Engineer: The target is the gliding motility protein GldC from Bacteroidota: MSDTHKSQITIDIELDVNRVPEKMSWHAPDGGVDHQDTKAFMLGVWDDNAQETLRIDLWTKDMPVDQMKKFYHQTFLSMADNFERATDEKNMADDLRDYAAHFADKFNLLKK

The starting minibinder is: SERVERAIERIDRREGVHLIIIIRMGELTLYLVFTNKRVWVLIYDKETGELEVYPSSKGFHLTLN

Backbone model:
Amino acid sequence: MSDTHKSQITIDIELDVNRVPEKMSWHAPDGGVDHQDTKAFMLGVWDDNAQETLRIDLWTKDMPVDQMKKFYHQTFLSMADNFERATDEKNMADDLRDYAAHFADKFNLLKK
Amino acid sequence: SERVERAIERIDRREGVHLIIIIRMGELTLYLVFTNKRVWVLIYDKETGELEVYPSSKGFHLTLN
């Protein structure tokens, strides 16, 4: 019988009157996160039955555009690392890293 | 809610739940319930008390801007 001690991640979202996220926080006790605020998150879930990726991408209305660009850049790099680890496809991971470098250059994200 | 808890318990008994992602937004709570076989999508509306249970995320879209 289930004892309900499975892992949980909770995202709490406050919406304004137009149903746009105003404030978000998350809690992941197995990962040591206790109600931490965030302005953006990305979730990708592979559904084996549907053979599709469910995407949930949310951000608060006060998330600055420059920070969103940094968020995407860092996400590209993490995706390259994880893709290579999962598939051993180094050349394609390096192609993604090359794109991430181009992305960062175009938006001047690494400026001193 | 008790309805959501019972639904997840039934899923757990049949397929083995190892992760639940809970997104609470206004009157709605979305549960992504990960099992050994699939991802279940549960949507609970606390205002109406309705619970929708989907054994797949196929065709599900969530858009907030």

Analyst: Every structure and binding effect described here is computed by a prediction model, not measured in a laboratory.

Engineer: The first step is Pro55Ala, at a binder strand residue that only grazes target Asn49. Where does the variant stand against the starting design in predicted binding?

Analyst: About level, so it is not kept. Ala55 has no steady target contact. The binder gains contacts at Gly59 and His61 and loses packing at Ile21 and Val39, which may cancel out.

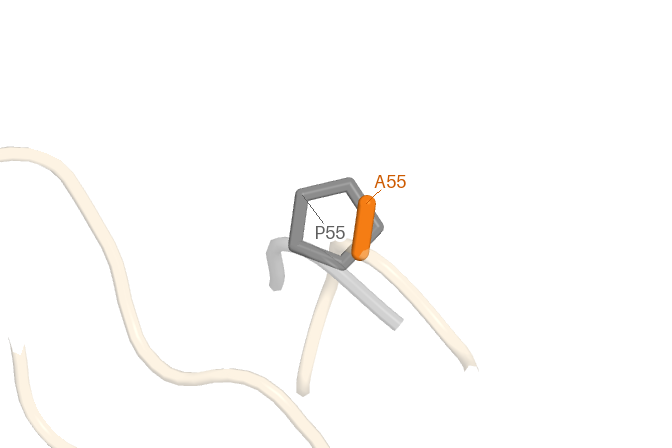
Pro55Ala, with the old side chain gray and the new one orange; target residues, otherwise blue, are too distant to appear. These views use one predicted model apiece and draw its polar contacts as dashes; the description keeps to bonds found in a majority of the models.

Engineer: Next come Ile22Leu, Arg24Glu, Val39Arg and Lys58Arg. Binder Ile22 and Arg24 pair with the target's Ile9 to Ile13 strand, and Arg24 forms a salt bridge with its Asp12. Val39 rests on target Val45 and Asp47, and Lys58 on target Ala50. Is the target predicted to be bound less tightly?

Analyst: Yes, far less tightly, so the starting design stays. No reliable bound arrangement emerges. Glu24 may repel target Asp12, but no single substitution can be blamed.

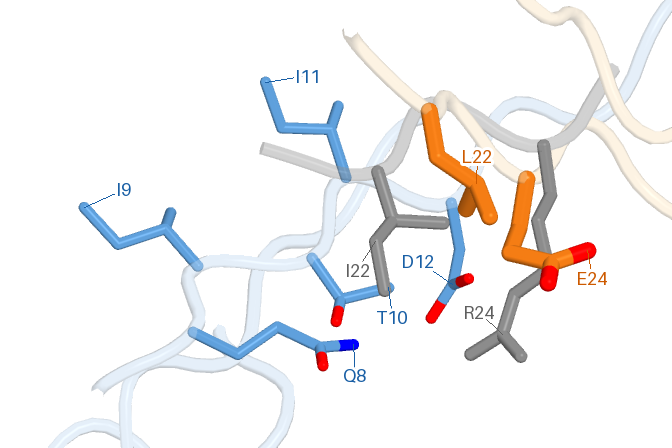
Arg24Glu and Ile22Leu beside the target stretch from Gln8 to Asp12.

Engineer: Phe34, in the binder's second strand, packs against target Val45. Describe how the Phe34Leu variant binds compared with the starting design.

Analyst: It is predicted to bind more tightly and becomes the best design so far. Leu34 still meets Val45, while binder Lys37 and Val39 gain backbone hydrogen bonds to target Asn49 and Asp47. The smaller side chain probably lets the neighboring backbone settle closer.

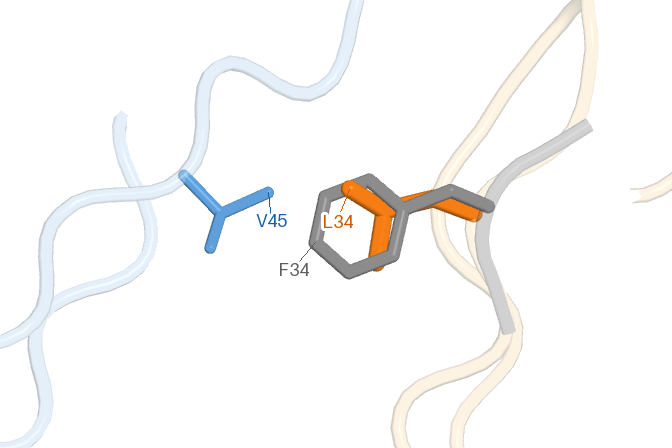
Phe34Leu beside target Val45.

Engineer: So if I introduce Arg24Met, replacing the first-strand arginine that bridges to target Asp12, does predicted binding go down?

Analyst: Yes, it drops, so Arg24 stays. Methionine keeps the backbone pairing and touches target Thr10, but that apparently cannot make up for the lost salt bridge.

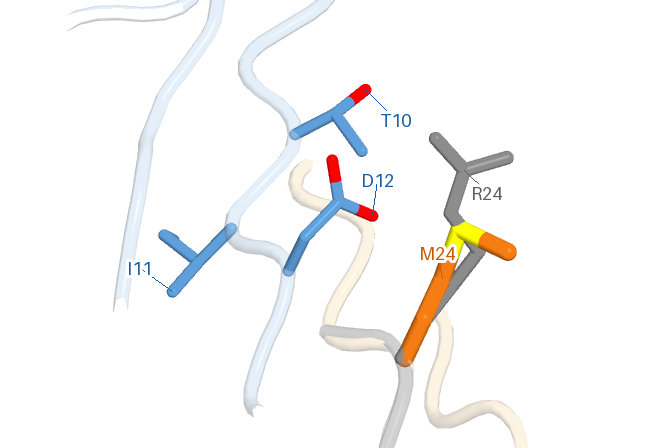
Arg24Met with target Thr10, Ile11 and Asp12.

Engineer: Glu27, in a binder loop, forms a salt bridge with target Arg19. Is Glu27Trp deleterious to binding?

Analyst: No, it is predicted to be roughly neutral, and it is not carried forward. Tryptophan lies against target Leu15 and Arg19, so new packing may offset the missing charge pair.

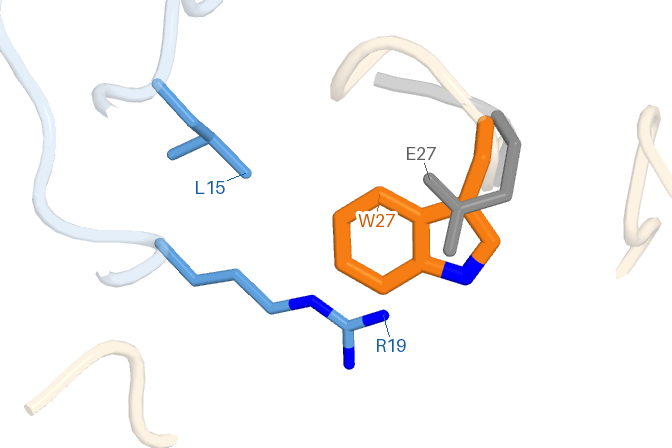
Glu27Trp with target Leu15 and Arg19.

Engineer: Now take Leu34Phe, Asn36Lys, Glu50Lys and Leu62Phe. Binder Leu34 touches target Val45, loop residue Leu62 touches target Ile56, and the others have no steady contact. Is this a poorer binder than the best design so far?

Analyst: Yes, a poorer one in the model, and it is set aside. Phe62 reaches target Leu54 as well as Ile56, and the lysines make no lasting contact. The hydrogen bonds that arrived with Leu34 disappear, which suggests that the restored Phe34 contributes.

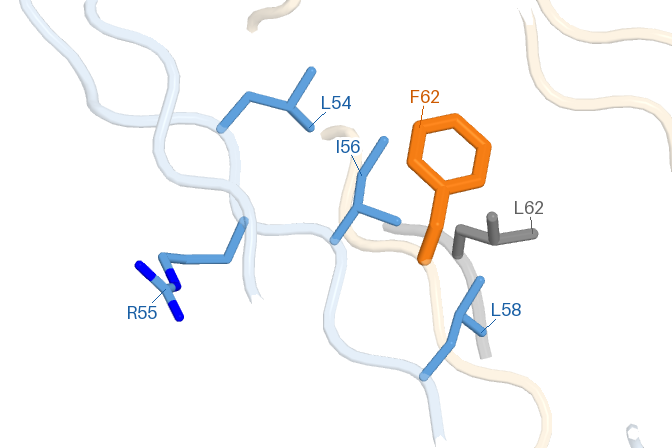
Leu62Phe with target Leu54, Arg55, Ile56 and Leu58.

Engineer: Arg10Glu and His61Gln alter a helix residue and a loop residue of the binder, neither in steady contact with the target. Where does this variant stand against the best design so far?

Analyst: Ahead in predicted binding, so both substitutions are carried forward with Leu34. Neither new residue holds on to the target, and the contacts do not explain the gain.

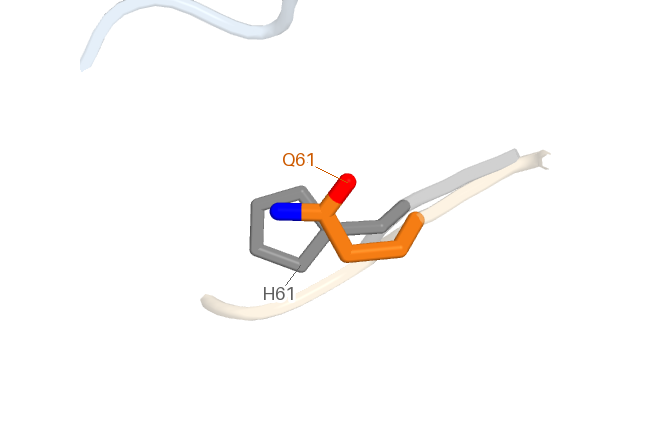
His61Gln, with no target residue near enough to draw.

Engineer: Will the target be bound less tightly after Leu62Phe alone, at the leucine resting on target Ile56?

Analyst: Yes, less tightly according to the prediction, so Leu62 stays. The ring still meets Ile56 but adds no partner, and binder Lys58 loses contact with target Glu52. This version of the loop may accommodate the extra bulk poorly.

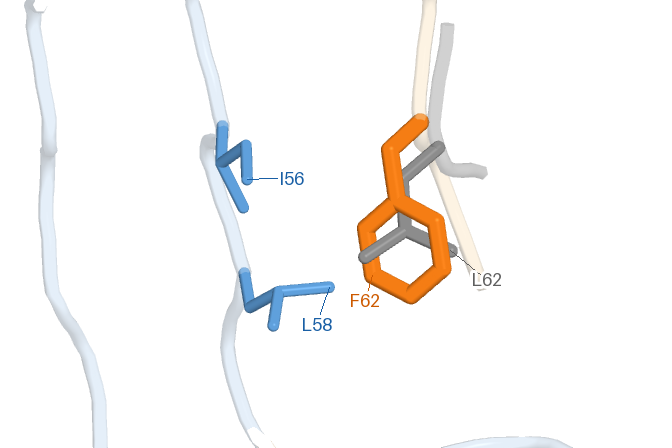
Leu62Phe with target Ile56 and Leu58.

Engineer: Binder Glu27 pairs with target Arg19, while loop residue Arg38 only brushes target Asp47 and Asn49. Describe how the variant with Glu27Asp and Arg38Leu binds.

Analyst: It is predicted to bind more weakly than the best design so far and is dropped. Leu38 packs against target Asn49, but Asp27 loses the salt bridge, perhaps because it is too short. Binder Val39 also loses its hydrogen bond to target Asp47. Either substitution could be responsible.

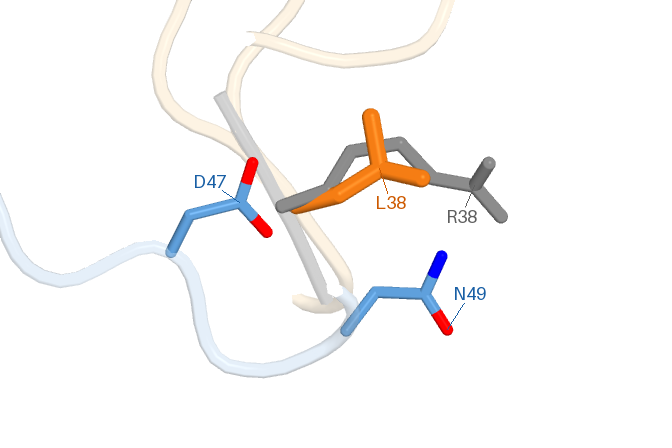
Arg38Leu with target Asp47 and Asn49.

Engineer: The binder's own Asp12, in its helix, forms a salt bridge with target Lys6, and its Leu64 sits against target Pro21 and Leu58. If I introduce Asp12Trp and Leu64Tyr, does binding go down?

Analyst: Yes, predicted binding drops, and neither is kept. Tyr64 touches target Val20, Pro21 and Trp59, and the binder's tail gains backbone pairing with target Arg55 and Asp57. Trp12, however, lets go of Lys6. Losing that salt bridge may outweigh the gains, though the effects are not separated.

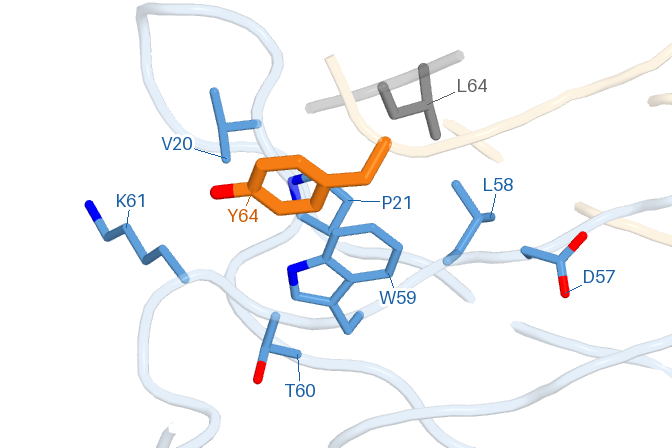
Leu64Tyr with target Val20, Pro21 and the stretch from Asp57 to Lys61.

Engineer: Leu19, in the binder's first strand, lies along target Ser7, Gln8 and Ile9. Is Leu19His deleterious?

Analyst: Yes, it is predicted to harm binding, so Leu19 stays. Of those partners, histidine keeps only Ser7. A polar ring is probably a poor match for the nonpolar Ile9.

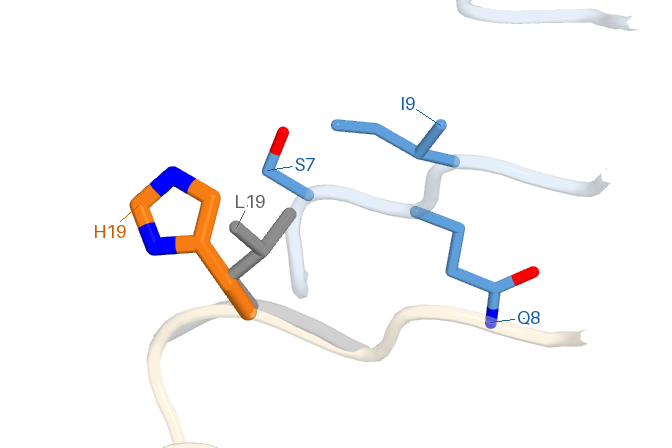
Leu19His with target Ser7, Gln8 and Ile9.

Engineer: Gly59, in the binder's tail, makes only glancing contact with target Glu52. Is the Gly59Gln variant a poorer binder than the best design so far?

Analyst: Yes, it is expected to be poorer and is not kept. Glutamine finds no steady partner. The contacts say little about why, but the loop may need a backbone shape that glycine adopts more easily.

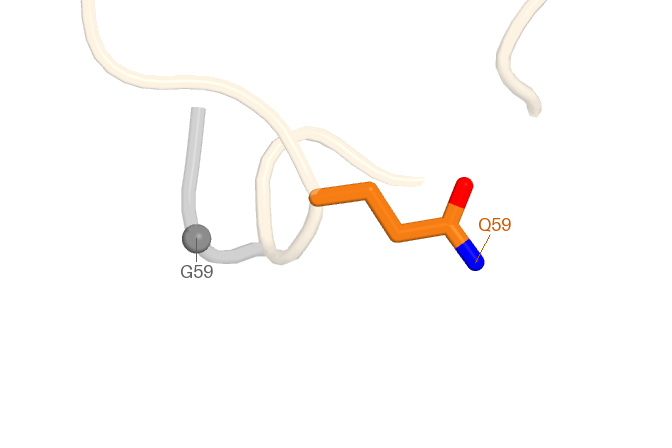
Gly59Gln, with no target residue within drawing distance.

Engineer: This step combines Leu34Asn, Ser57Pro, Lys58Arg and Leu62Phe. Binder Leu34, Lys58 and Leu62 touch target Val45, Glu52 and Ile56, respectively. Ser57 hydrogen-bonds to target Asp47 and touches its Leu54. Where does the variant stand?

Analyst: Ahead in predicted binding, making it the best design so far. Asn34 hardly reaches Val45, and Pro57 keeps the Leu54 contact but not the bonds to Asp47. Arg58 forms a salt bridge with Glu52 and a hydrogen bond to the backbone of target Ala50. Phe62 pairs its backbone with target Arg55 and Asp57 and packs against target Ile56 and Leu58. Since Leu62Phe alone is unfavorable, context seems to matter: proline and arginine may hold the tail where it can lie along the target strand.

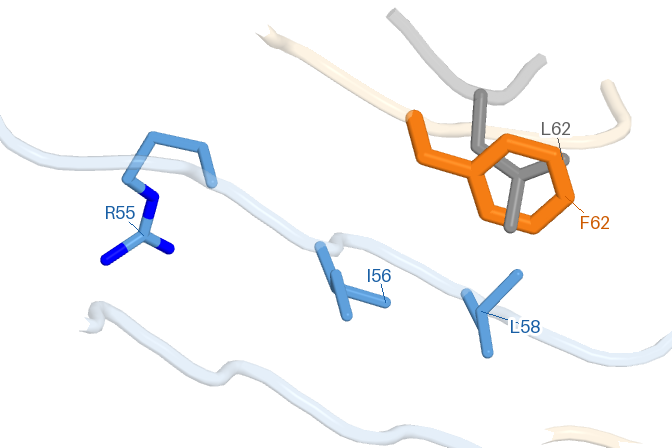
Leu62Phe with target Arg55, Ile56 and Leu58.

Engineer: Consider Glu10Arg, Asn34Phe, Arg58Lys and Phe62Leu. Binder Glu10 has no steady partner, and the others make the contacts you just described. Will the target be bound less tightly?

Analyst: Yes, far less tightly in the model, so all are discarded. Arg10 stays unengaged, Phe34 packs against target Val45, and Leu62 retains the contacts of Phe62. However, Lys58 only skims target Ala50 and Glu52, and binder Pro57 leaves target Leu54. A loosened loop is a plausible cause, though no substitution is isolated.

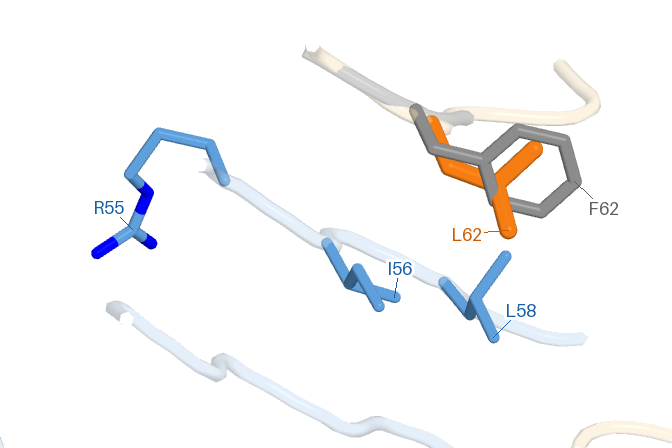
Phe62Leu with target Arg55, Ile56 and Leu58.

Engineer: Next are Asp12Glu, Arg24Trp, Arg58Ser and Leu64Thr. Binder Asp12, Arg24 and Arg58 form salt bridges with target Lys6, Asp12 and Glu52, respectively, and Leu64 nestles among target Ile13, Pro21 and Leu58. Describe how this variant binds.

Analyst: It is predicted to bind far more weakly than the best design so far and is dropped. The model cannot place it with confidence, so its contacts are unknown. Disturbing the charge pairs and a hydrophobic anchor together probably removes too much support.

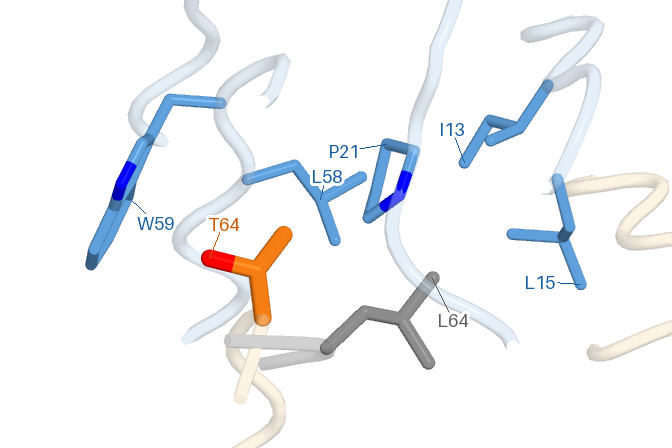
Leu64Thr with target Ile13, Leu15, Pro21, Leu58 and Trp59.

Engineer: Binder Leu19 now touches target Ser7 and Ile9. If I introduce Leu19Tyr, does predicted binding go down?

Analyst: Yes, it drops, and leucine stays. Like histidine, tyrosine keeps Ser7 and loses Ile9, suggesting that an aliphatic side chain fits here better than a ring with a polar group.

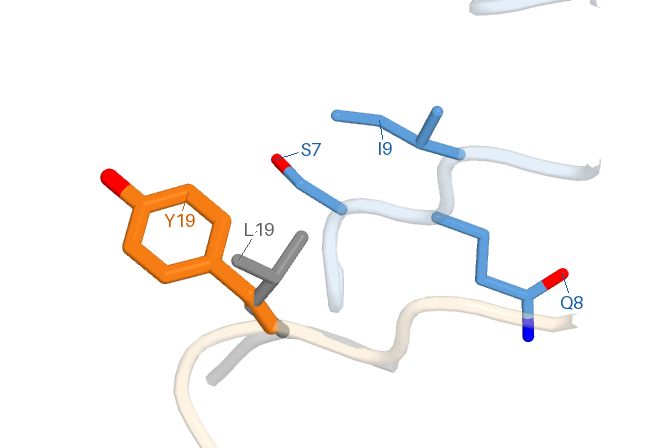
Leu19Tyr with target Ser7, Gln8 and Ile9.

Engineer: Suppose Leu19His, at that same leucine, comes with Phe60Met. Binder Phe60 rests on target Leu54 and pairs with the backbone of target Arg55. Is the combination deleterious?

Analyst: Yes, severely so for predicted binding, and it is not kept. His19 hardly reaches Ser7, while Met60 only grazes Leu54 and loses the backbone pairing. The first strand and the tail probably weaken together.

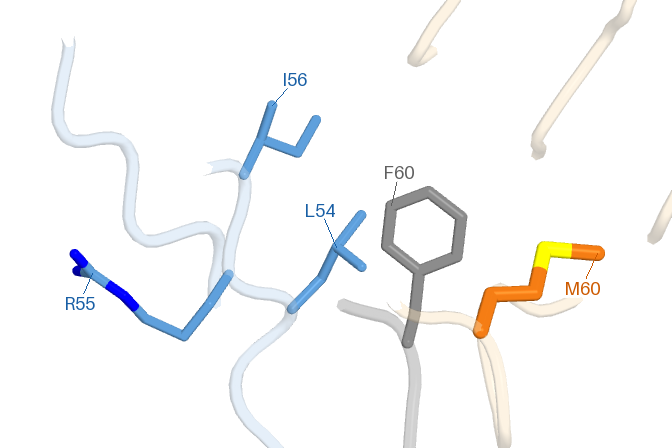
Phe60Met with target Leu54, Arg55 and Ile56.

Engineer: Take Leu19His, Leu28Ser, Asn34Leu and Phe62Asn. Binder Leu19 meets target Ser7 and Ile9, Leu28 and Asn34 brush target Arg19 and Val45, and Phe62 lies along target Arg55 to Leu58. Is this a poorer binder than the best design so far?

Analyst: Yes, it is predicted to be far poorer and is set aside. Leu34 packs against Val45, but His19 loses Ile9 and Ser28 has no steady contact. Asn62 keeps only its backbone pairing with target Asp57. Replacing hydrophobic packing with polar side chains is the likely cost.

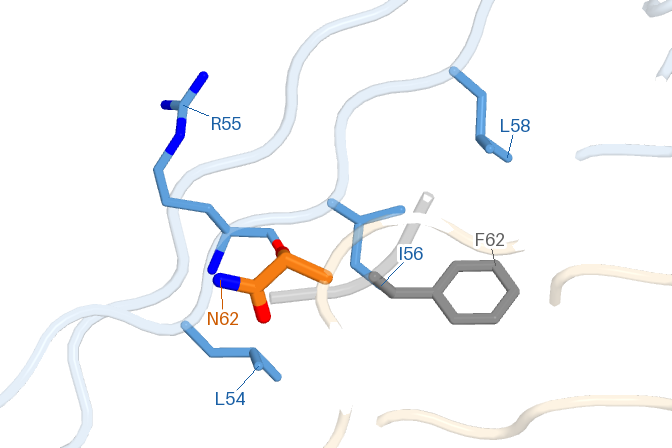
Phe62Asn with target Leu54, Arg55, Ile56 and Leu58.

Engineer: Which design is best overall?

Analyst: The one carrying Arg10Glu, Phe34Asn, Ser57Pro, Lys58Arg, His61Gln and Leu62Phe relative to the start. It is predicted to bind far better than the starting design, with a confidently modelled interface.

Its sequence is: SERVERAIEEIDRREGVHLIIIIRMGELTLYLVNTNKRVWVLIYDKETGELEVYPSPRGFQFTLN

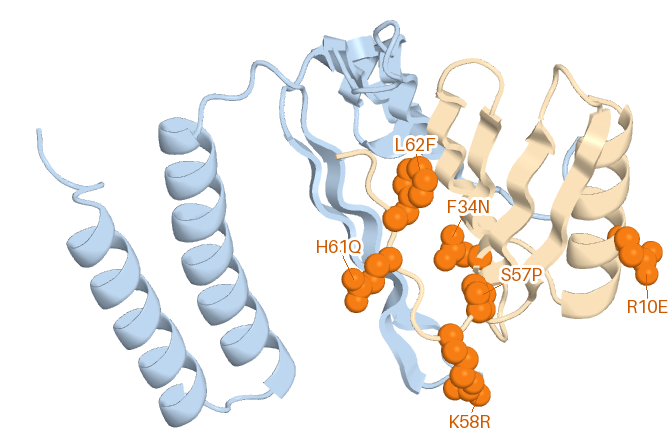
The whole final complex, with the target pale blue, the binder pale orange and side chains that differ from the start as orange spheres.

Engineer: What does this target want from a binder?

Analyst: The predictions favor backbone pairing along the target's strands. Binder residues 18 to 24 follow target Ser7 to Ile13, while binder Phe60 and Phe62 pair with target Arg55 and Asp57. Hydrophobic side chains support both regions: binder Leu19 against target Ile9, and binder Phe60, Phe62 and Leu64 over target Leu54, Ile56 and Leu58.

Around that core they favor complementary charges, with binder Asp12, Arg24, Glu27 and Arg58 facing target Lys6, Asp12, Arg19 and Glu52. The evidence is most direct for Arg24, whereas tryptophan serves about as well at position 27. Binder position 34 appears to prefer something smaller than phenylalanine, and position 59 prefers glycine to glutamine. Phe62 is favored in the company of Asn34, Pro57 and Arg58, but not on its own.

The predictions argue against histidine or tyrosine at binder position 19 and against giving up the charge at 24. Less certainly, because those substitutions come in groups, they also disfavor methionine at 60 and polar side chains at 62 and 64.